The target is HypA from Corynebacterium, a putative hydrogenase nickel insertion protein. Its site combines loop, helix and strand residues, with aromatic and aliphatic side chains alongside acidic ones.

Target sequence: MTSTVVVFHIATPARLGARFESVHEVALSTQLARLVSKAAEGRRVLTVRLEIGALRQVVPETLVYAWGFVTKNTQLEGAELDVAWVPVRLRCAEGHVTEKQGWGFGCDYCDASTTVVTGEEFRVIDIDVEAS

Starting nanobody (VHH) sequence: QVQLQESGGGLVQPGGSLRLSCAASGFTFSSTMMSWVRQAPGEGREWVSSIFSDPSTKYYDDSVKGRFTIARDNVKNTLYLLMDSLKSDDTAVYYCTTLVRPEGSGESEFVWGQGTQVTVSS

Predicted complex (target, then binder):
Amino acid sequence: MTSTVVVFHIATPARLGARFESVHEVALSTQLARLVSKAAEGRRVLTVRLEIGALRQVVPETLVYAWGFVTKNTQLEGAELDVAWVPVRLRCAEGHVTEKQGWGFGCDYCDASTTVVTGEEFRVIDIDVEAS
Amino acid sequence: QVQLQESGGGLVQPGGSLRLSCAASGFTFSSTMMSWVRQAPGEGREWVSSIFSDPSTKYYDDSVKGRFTIARDNVKNTLYLLMDSLKSDDTAVYYCTTLVRPEGSGESEFVWGQGTQVTVSS
């Protein structure tokens, strides 16, 4: 048994909604499976650790179901997704930083426009593989 | 150049219905999550509902579940909020909003419409 730390850099989306390929759970799981298989280099994958931002259009239960569907009858079958959901954090033009619970929008302190500090992540942190 | 324009607000009695629209331009509407947010006088902004680019994926605040329906027309680039069984607590300015990443910017930002007033009074 071996715990391997593998850091993937999945490209930050150029815009939420500007690149359709990353928003459907089946398409996302297929992309994830390709990346994980490449990193595993033929070893059996036990766990895939992900960071997914709250602003990605991802339904948690649907993602887990899609992952099971996509990985069935592959070397990844039985691998478990361990998702760390990253909350929305916003910075307003007045300099306030607010963390939103769930689907919160806008600054908690003022009406100034906001930009996103966190919440758009899609990243594989590492995978656990069986030792060969 | 991103523009959002809400319409359809008005004065209604409790139990009444309204249909809000949000006309969108300047971005790829069919690929974005769209949201409704409301703000009553003297209150903070309150999330109401969101809809994914897949129009069948919708979320609602508990205070409006079963009464409000979010919908989108990706051909007409229009977001809707169908409000039924309106209560006095629903009185607010209603905004549509979406997240965009301006060209040349490393950061995404929320863009808001100007809002449409909904007033529910007995």

Numbering is sequential along each chain and follows no antibody scheme. Every structure and outcome here comes from prediction, not measurement.

Initially, the binder's CDR1 and CDR2 gather around target Gln57 and Trp103, while its framework leans on target Phe105. Its CDR3 pairs backbones with the target strand from Thr114 to Val116. Each variant is compared with the baseline, the best design so far.

Variant 1, S31R/M33E/F110L, is predicted to weaken binding greatly. In the baseline, the backbone of binder Ser31 hydrogen-bonds to target Gln57, binder Met33 lies against target Gln57 and Trp103, and binder Phe110 meets target Leu55, Leu90 and Phe105. The variant cannot be placed reliably. Burying a charge at position 33 may be costly, but the three effects cannot be separated.

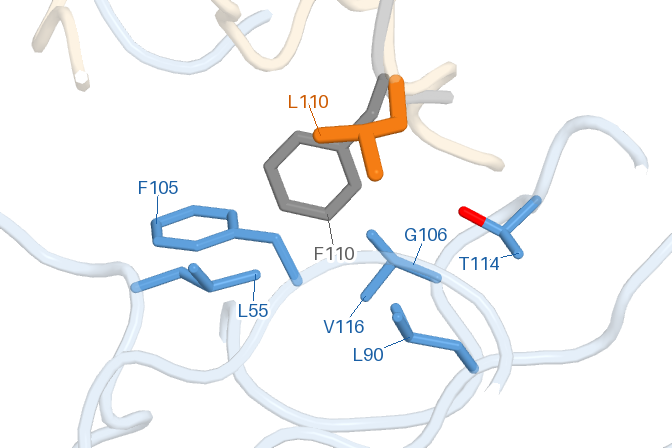
F110L on the baseline pose near target Leu55, Leu90 and Phe105, with the old side chain gray, the new one orange and target residues blue. Only one of the repeated predictions is pictured each time, with dashes for its possible hydrogen bonds; the text goes by what most predictions agree on, which may be fewer bonds.

With variant 2, M33H/F52M/F110Y, predicted binding is weaker. The mutations add polarity at two packing positions and remove the ring of binder Phe52, which covers target Gln57, Val58, Val59 and Trp103. Any of these could matter, and no dependable structure shows which.

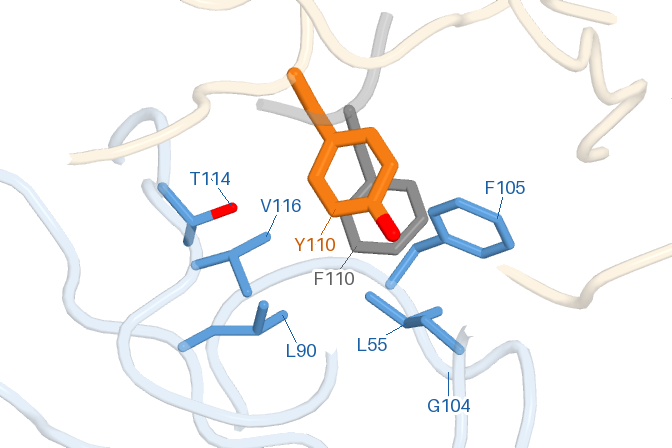
F110Y beside target Leu55, Leu90 and Phe105.

Variant 3, M33L, is predicted to be beneficial. The binder shifts, and its residue 33 leaves target Gln57 and Trp103 for packing and a backbone hydrogen bond with target Leu16. Binder Tyr59 gains a hydrogen bond to target Glu25, while binder Arg45 loses its salt bridge to target Asp111. The gain may therefore reflect the whole rearrangement. M33L enters the baseline.

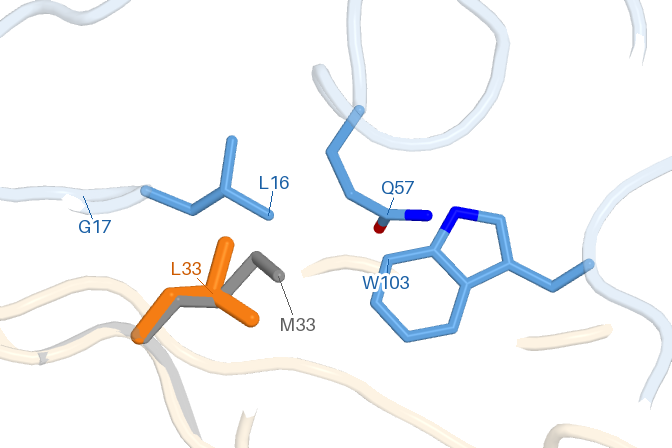
M33L on the new pose, with target Leu16, Gly17, Gln57 and Trp103.

E107K makes variant 4 far less likely to bind, by the model. Binder Glu107 in CDR3 forms a salt bridge with target Arg91 and a hydrogen bond with target Thr115. Lysine would put like charges together, which plausibly disfavors this particular pose, and no convincing alternative emerges.

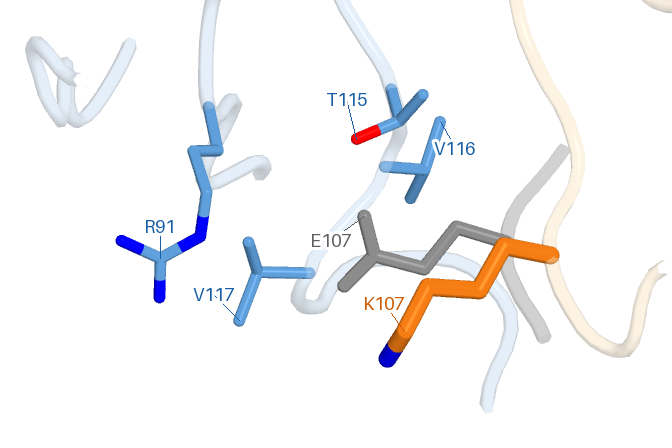
E107K near target Arg91 and Thr115.

Variant 5, S31R/S53Q/D54E, is predicted to be strongly deleterious. Binder Ser53 hydrogen-bonds to the backbone of target Ala18, while binder Ser31 and Asp54 only graze target Gly17 and Ser22, respectively. All three replacements are longer and may not fit, though their placement is uncertain.

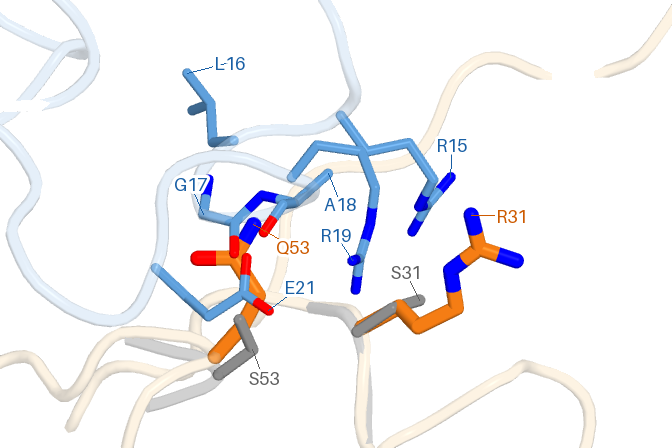
S53Q and S31R on the baseline pose, near target Gly17 and Ala18.

For variant 6, L33I/E107K/F110A, predicted binding is much stronger. The pose shifts again. Binder residue 33, now isoleucine, leaves target Leu16 and nestles among target Leu55, Gln57, Trp103 and Phe105. Binder Ala110 gives up the old ring's contacts with target Leu55 and Val116, but still touches Phe105 and pairs backbones with Thr114. Binder Ser31 and Arg45 recover their original partners, and binder Ser35 hydrogen-bonds to the backbone of target Trp103.

Binder Lys107 only brushes target Thr115, so the new pose may spare it a conflict with target Arg91. A mutation that is deleterious alone can thus be part of a beneficial set, although no single member can be credited. All three are carried forward.

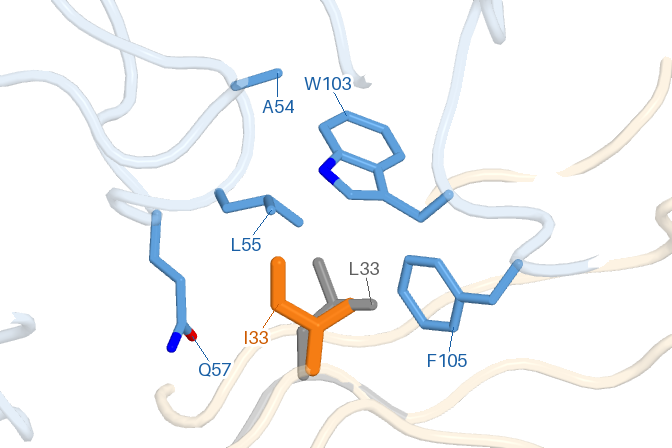
L33I on the new pose, among target Leu55, Gln57, Trp103 and Phe105.

Variant 7, F52V/D54I/L99F, is predicted to weaken binding sharply. In the baseline, binder Phe52 rests on target Gln57 and Trp103, binder Asp54 on target Phe20, and binder Leu99 on target Leu55, Phe105 and Val116. Valine may leave a gap and phenylalanine may crowd its neighbors, but there is no trustworthy pose to check.

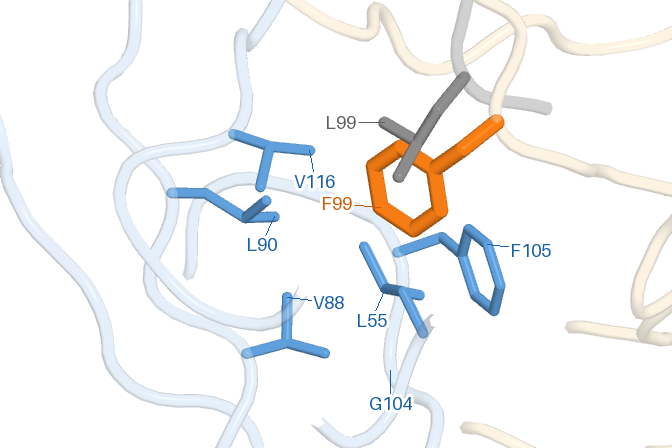
L99F among target Leu55, Phe105 and Val116.

In variant 8, I33W, predicted binding is much weaker. Tryptophan keeps the isoleucine's partners and adds target Ala54, while binder Trp47 gains contact with target Trp103. These contacts do not explain the result. The large ring may strain the fit, since touching more residues need not mean packing better.

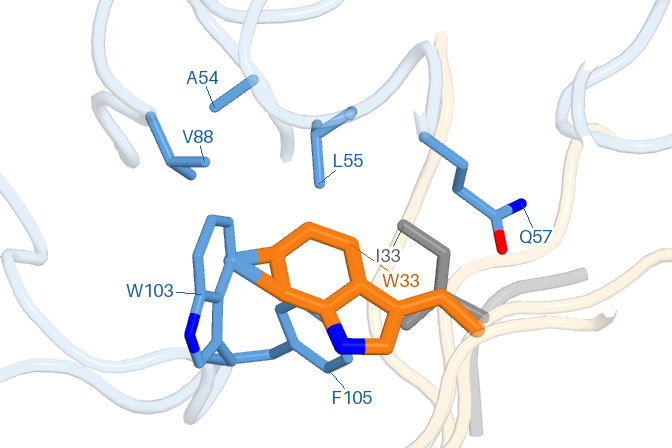
I33W among target Ala54, Leu55, Gln57, Trp103 and Phe105.

By the model, variant 9, P55G/S105G/A110K, is much less likely to bind. Binder Pro55 normally lies against target Phe20, whereas binder Ser105 has no lasting partner. The new arrangement is unresolved. The glycines may loosen CDR2 and CDR3, and a long, charged lysine may be poorly suited to the alanine's place beside target Phe105.

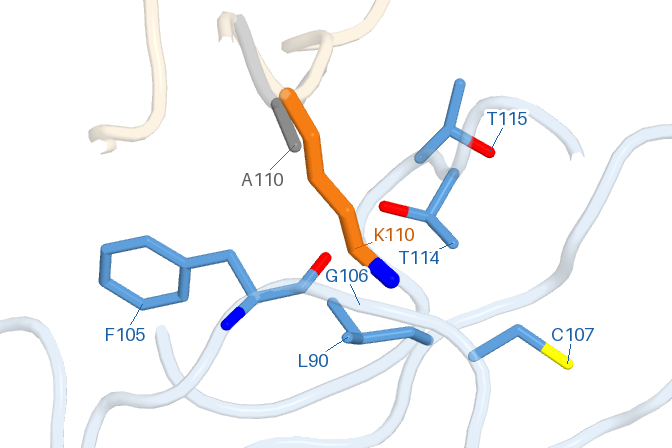
A110K on the baseline pose, near target Phe105 and Thr114.

Variant 10 combines S53T/D54L/P55L and is predicted to be highly deleterious. Binder residue 53 loses its backbone hydrogen bond to target Gln57, and binder residues 54 and 55 leave target Phe20 for His24 and Glu21, respectively. Binder Ser31 and Ile33 also lose hold of target Gln57. Remodelling CDR2 seems to disturb CDR1, and new packing elsewhere apparently fails to compensate.

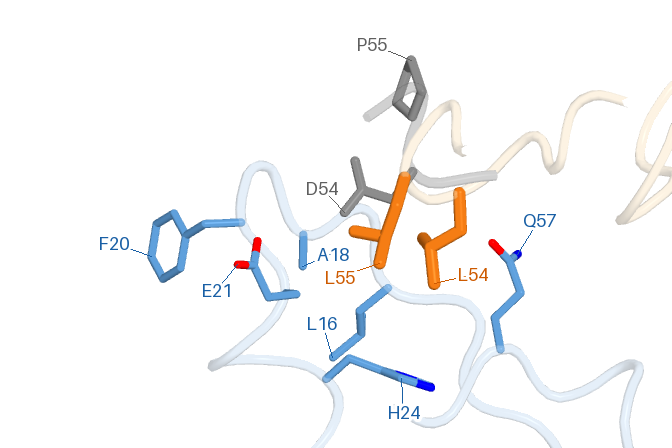
D54L and P55L near target Phe20, Glu21 and His24.

Predicted binding is far weaker for variant 11, S53T/R101K/S108I. Here binder Thr53 keeps the backbone bond to target Gln57. Target Glu120, however, loses both its salt bridge with binder Arg101 and its hydrogen bond with binder Ser108. The new lysine finds no steady partner despite its charge, and the isoleucine presses against the glutamate while retaining backbone pairing with target Val116. Depriving an acidic group of polar partners is a likely cost.

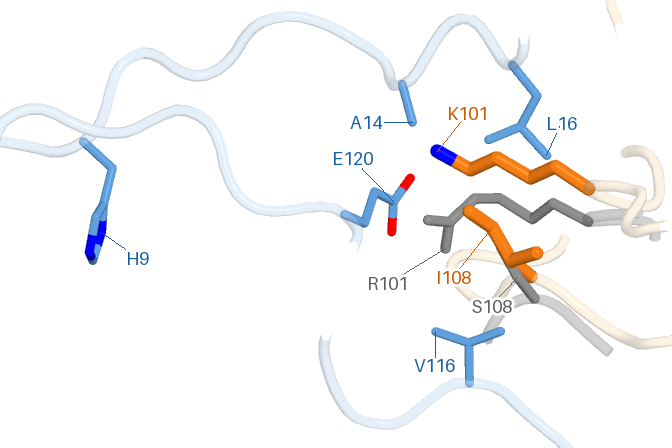
S108I and R101K near target Leu16, Val116 and Glu120.

The mutations of variant 12, T98I/L99E/E109N, are predicted to weaken binding severely. Binder Thr98 and Glu109 make only glancing contacts in the baseline, whereas binder Leu99 sits among hydrophobic target side chains. A carboxylate there is the natural suspect, though it is not tested alone and no reliable complex results.

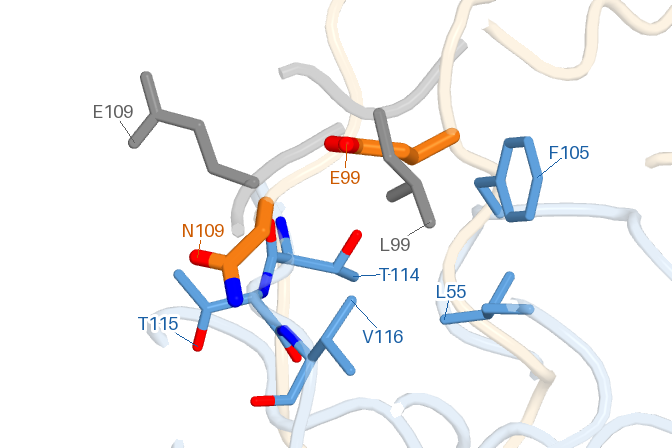
L99E and E109N on the baseline pose, near target Leu55, Phe105, Thr115 and Val116.

Variant 13, L99Y, is far less likely to bind, by the model. Tyrosine retains the leucine's partners, reaches target Leu90 and hydrogen-bonds to the backbone of target Gly104. Meanwhile, binder Ile33 and Ala110 lose contact with target Phe105, and binder Ser35 loses its bond to target Trp103. The larger residue appears to gain contacts at its neighbors' expense.

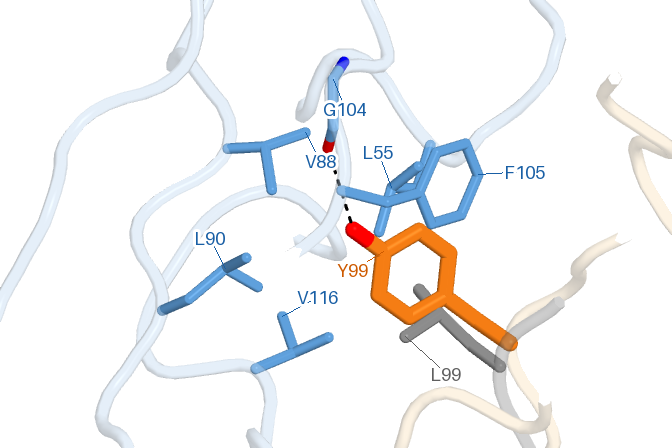
L99Y among target Leu55, Leu90, Gly104, Phe105 and Val116.

Variant 14, I33L/D54N/A110F, is predicted to be deleterious. Binder residue 33 loses target Leu55, and binder residue 54 trades target Phe20 for a faint contact with Glu21. Binder Phe110 packs more widely than alanine but lacks the backbone bond to target Thr114, and binder Ser108 loses its pairing with target Val116. The ring may pry CDR3 from the strand here, although the starting design accommodates it with both bonds intact.

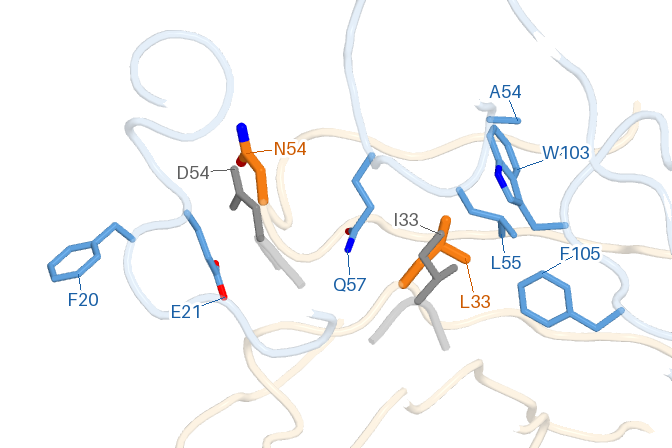
I33L and D54N near target Phe20, Glu21, Leu55 and Gln57.

With A110H, variant 15, predicted binding is much weaker. Binder Ala110 fits against target Phe105 while pairing with target Thr114, and the histidine variant has no well-defined pose. A larger, polar ring probably suits this spot poorly.

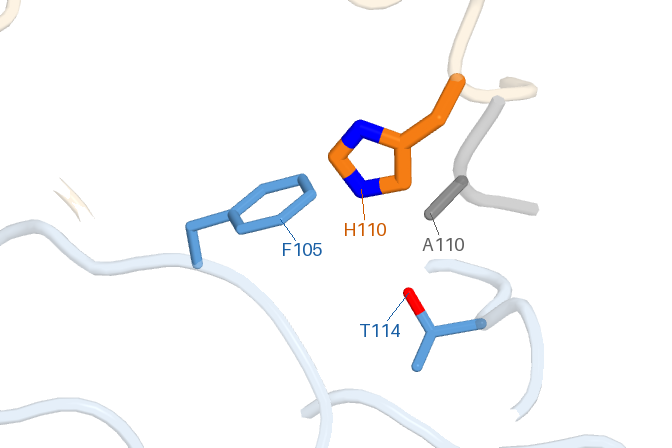
A110H beside target Phe105 and Thr114.

The best design overall is variant 6, which differs from the start by M33I/E107K/F110A. Its interface is modelled with confidence, and its predicted binding is much stronger than that of the starting nanobody.

Final sequence: QVQLQESGGGLVQPGGSLRLSCAASGFTFSSTIMSWVRQAPGEGREWVSSIFSDPSTKYYDDSVKGRFTIARDNVKNTLYLLMDSLKSDDTAVYYCTTLVRPEGSGKSEAVWGQGTQVTVSS

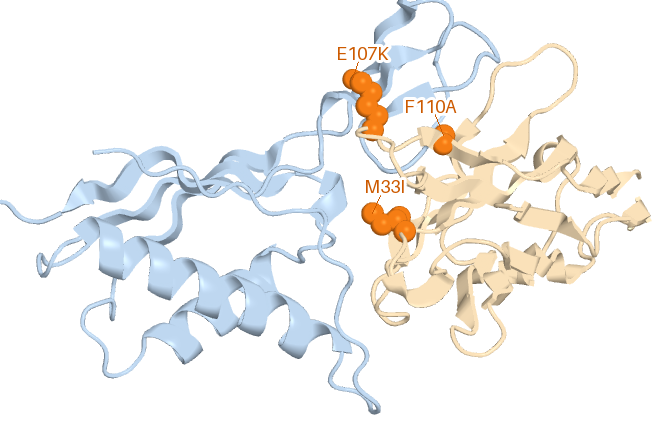
The final complex, with the target pale blue, the binder pale orange and the side chains changed by M33I/E107K/F110A as orange spheres.

The predictions favor a binder that meets target Leu55, Trp103, Phe105 and Val116 with compact nonpolar side chains: isoleucine at binder position 33, leucine at 99 and alanine at 110. Around these, aromatic binder residues Phe52 and Tyr59 cover target Trp103, and binder Trp112 covers target Phe105. Binder Asp54 and Pro55 rest on target Phe20.

The favored interface also has a set of polar anchors. The backbones of binder Ser31 and Ser53 hold target Gln57, binder Ser35 bonds to target Trp103, and binder Ser108 and Ala110 pair with the target strand. Binder Arg101 and Ser108 satisfy target Glu120, while binder Arg45 meets target Asp111. The charge tolerated at binder position 107 appears to depend on the pose.

The clearest things to avoid, by these predictions, are bulky rings at binder positions 33 and 99 and histidine at 110. Combined mutations also argue, less directly, against charges at those three positions and against trading polar anchors for extra hydrophobic contact.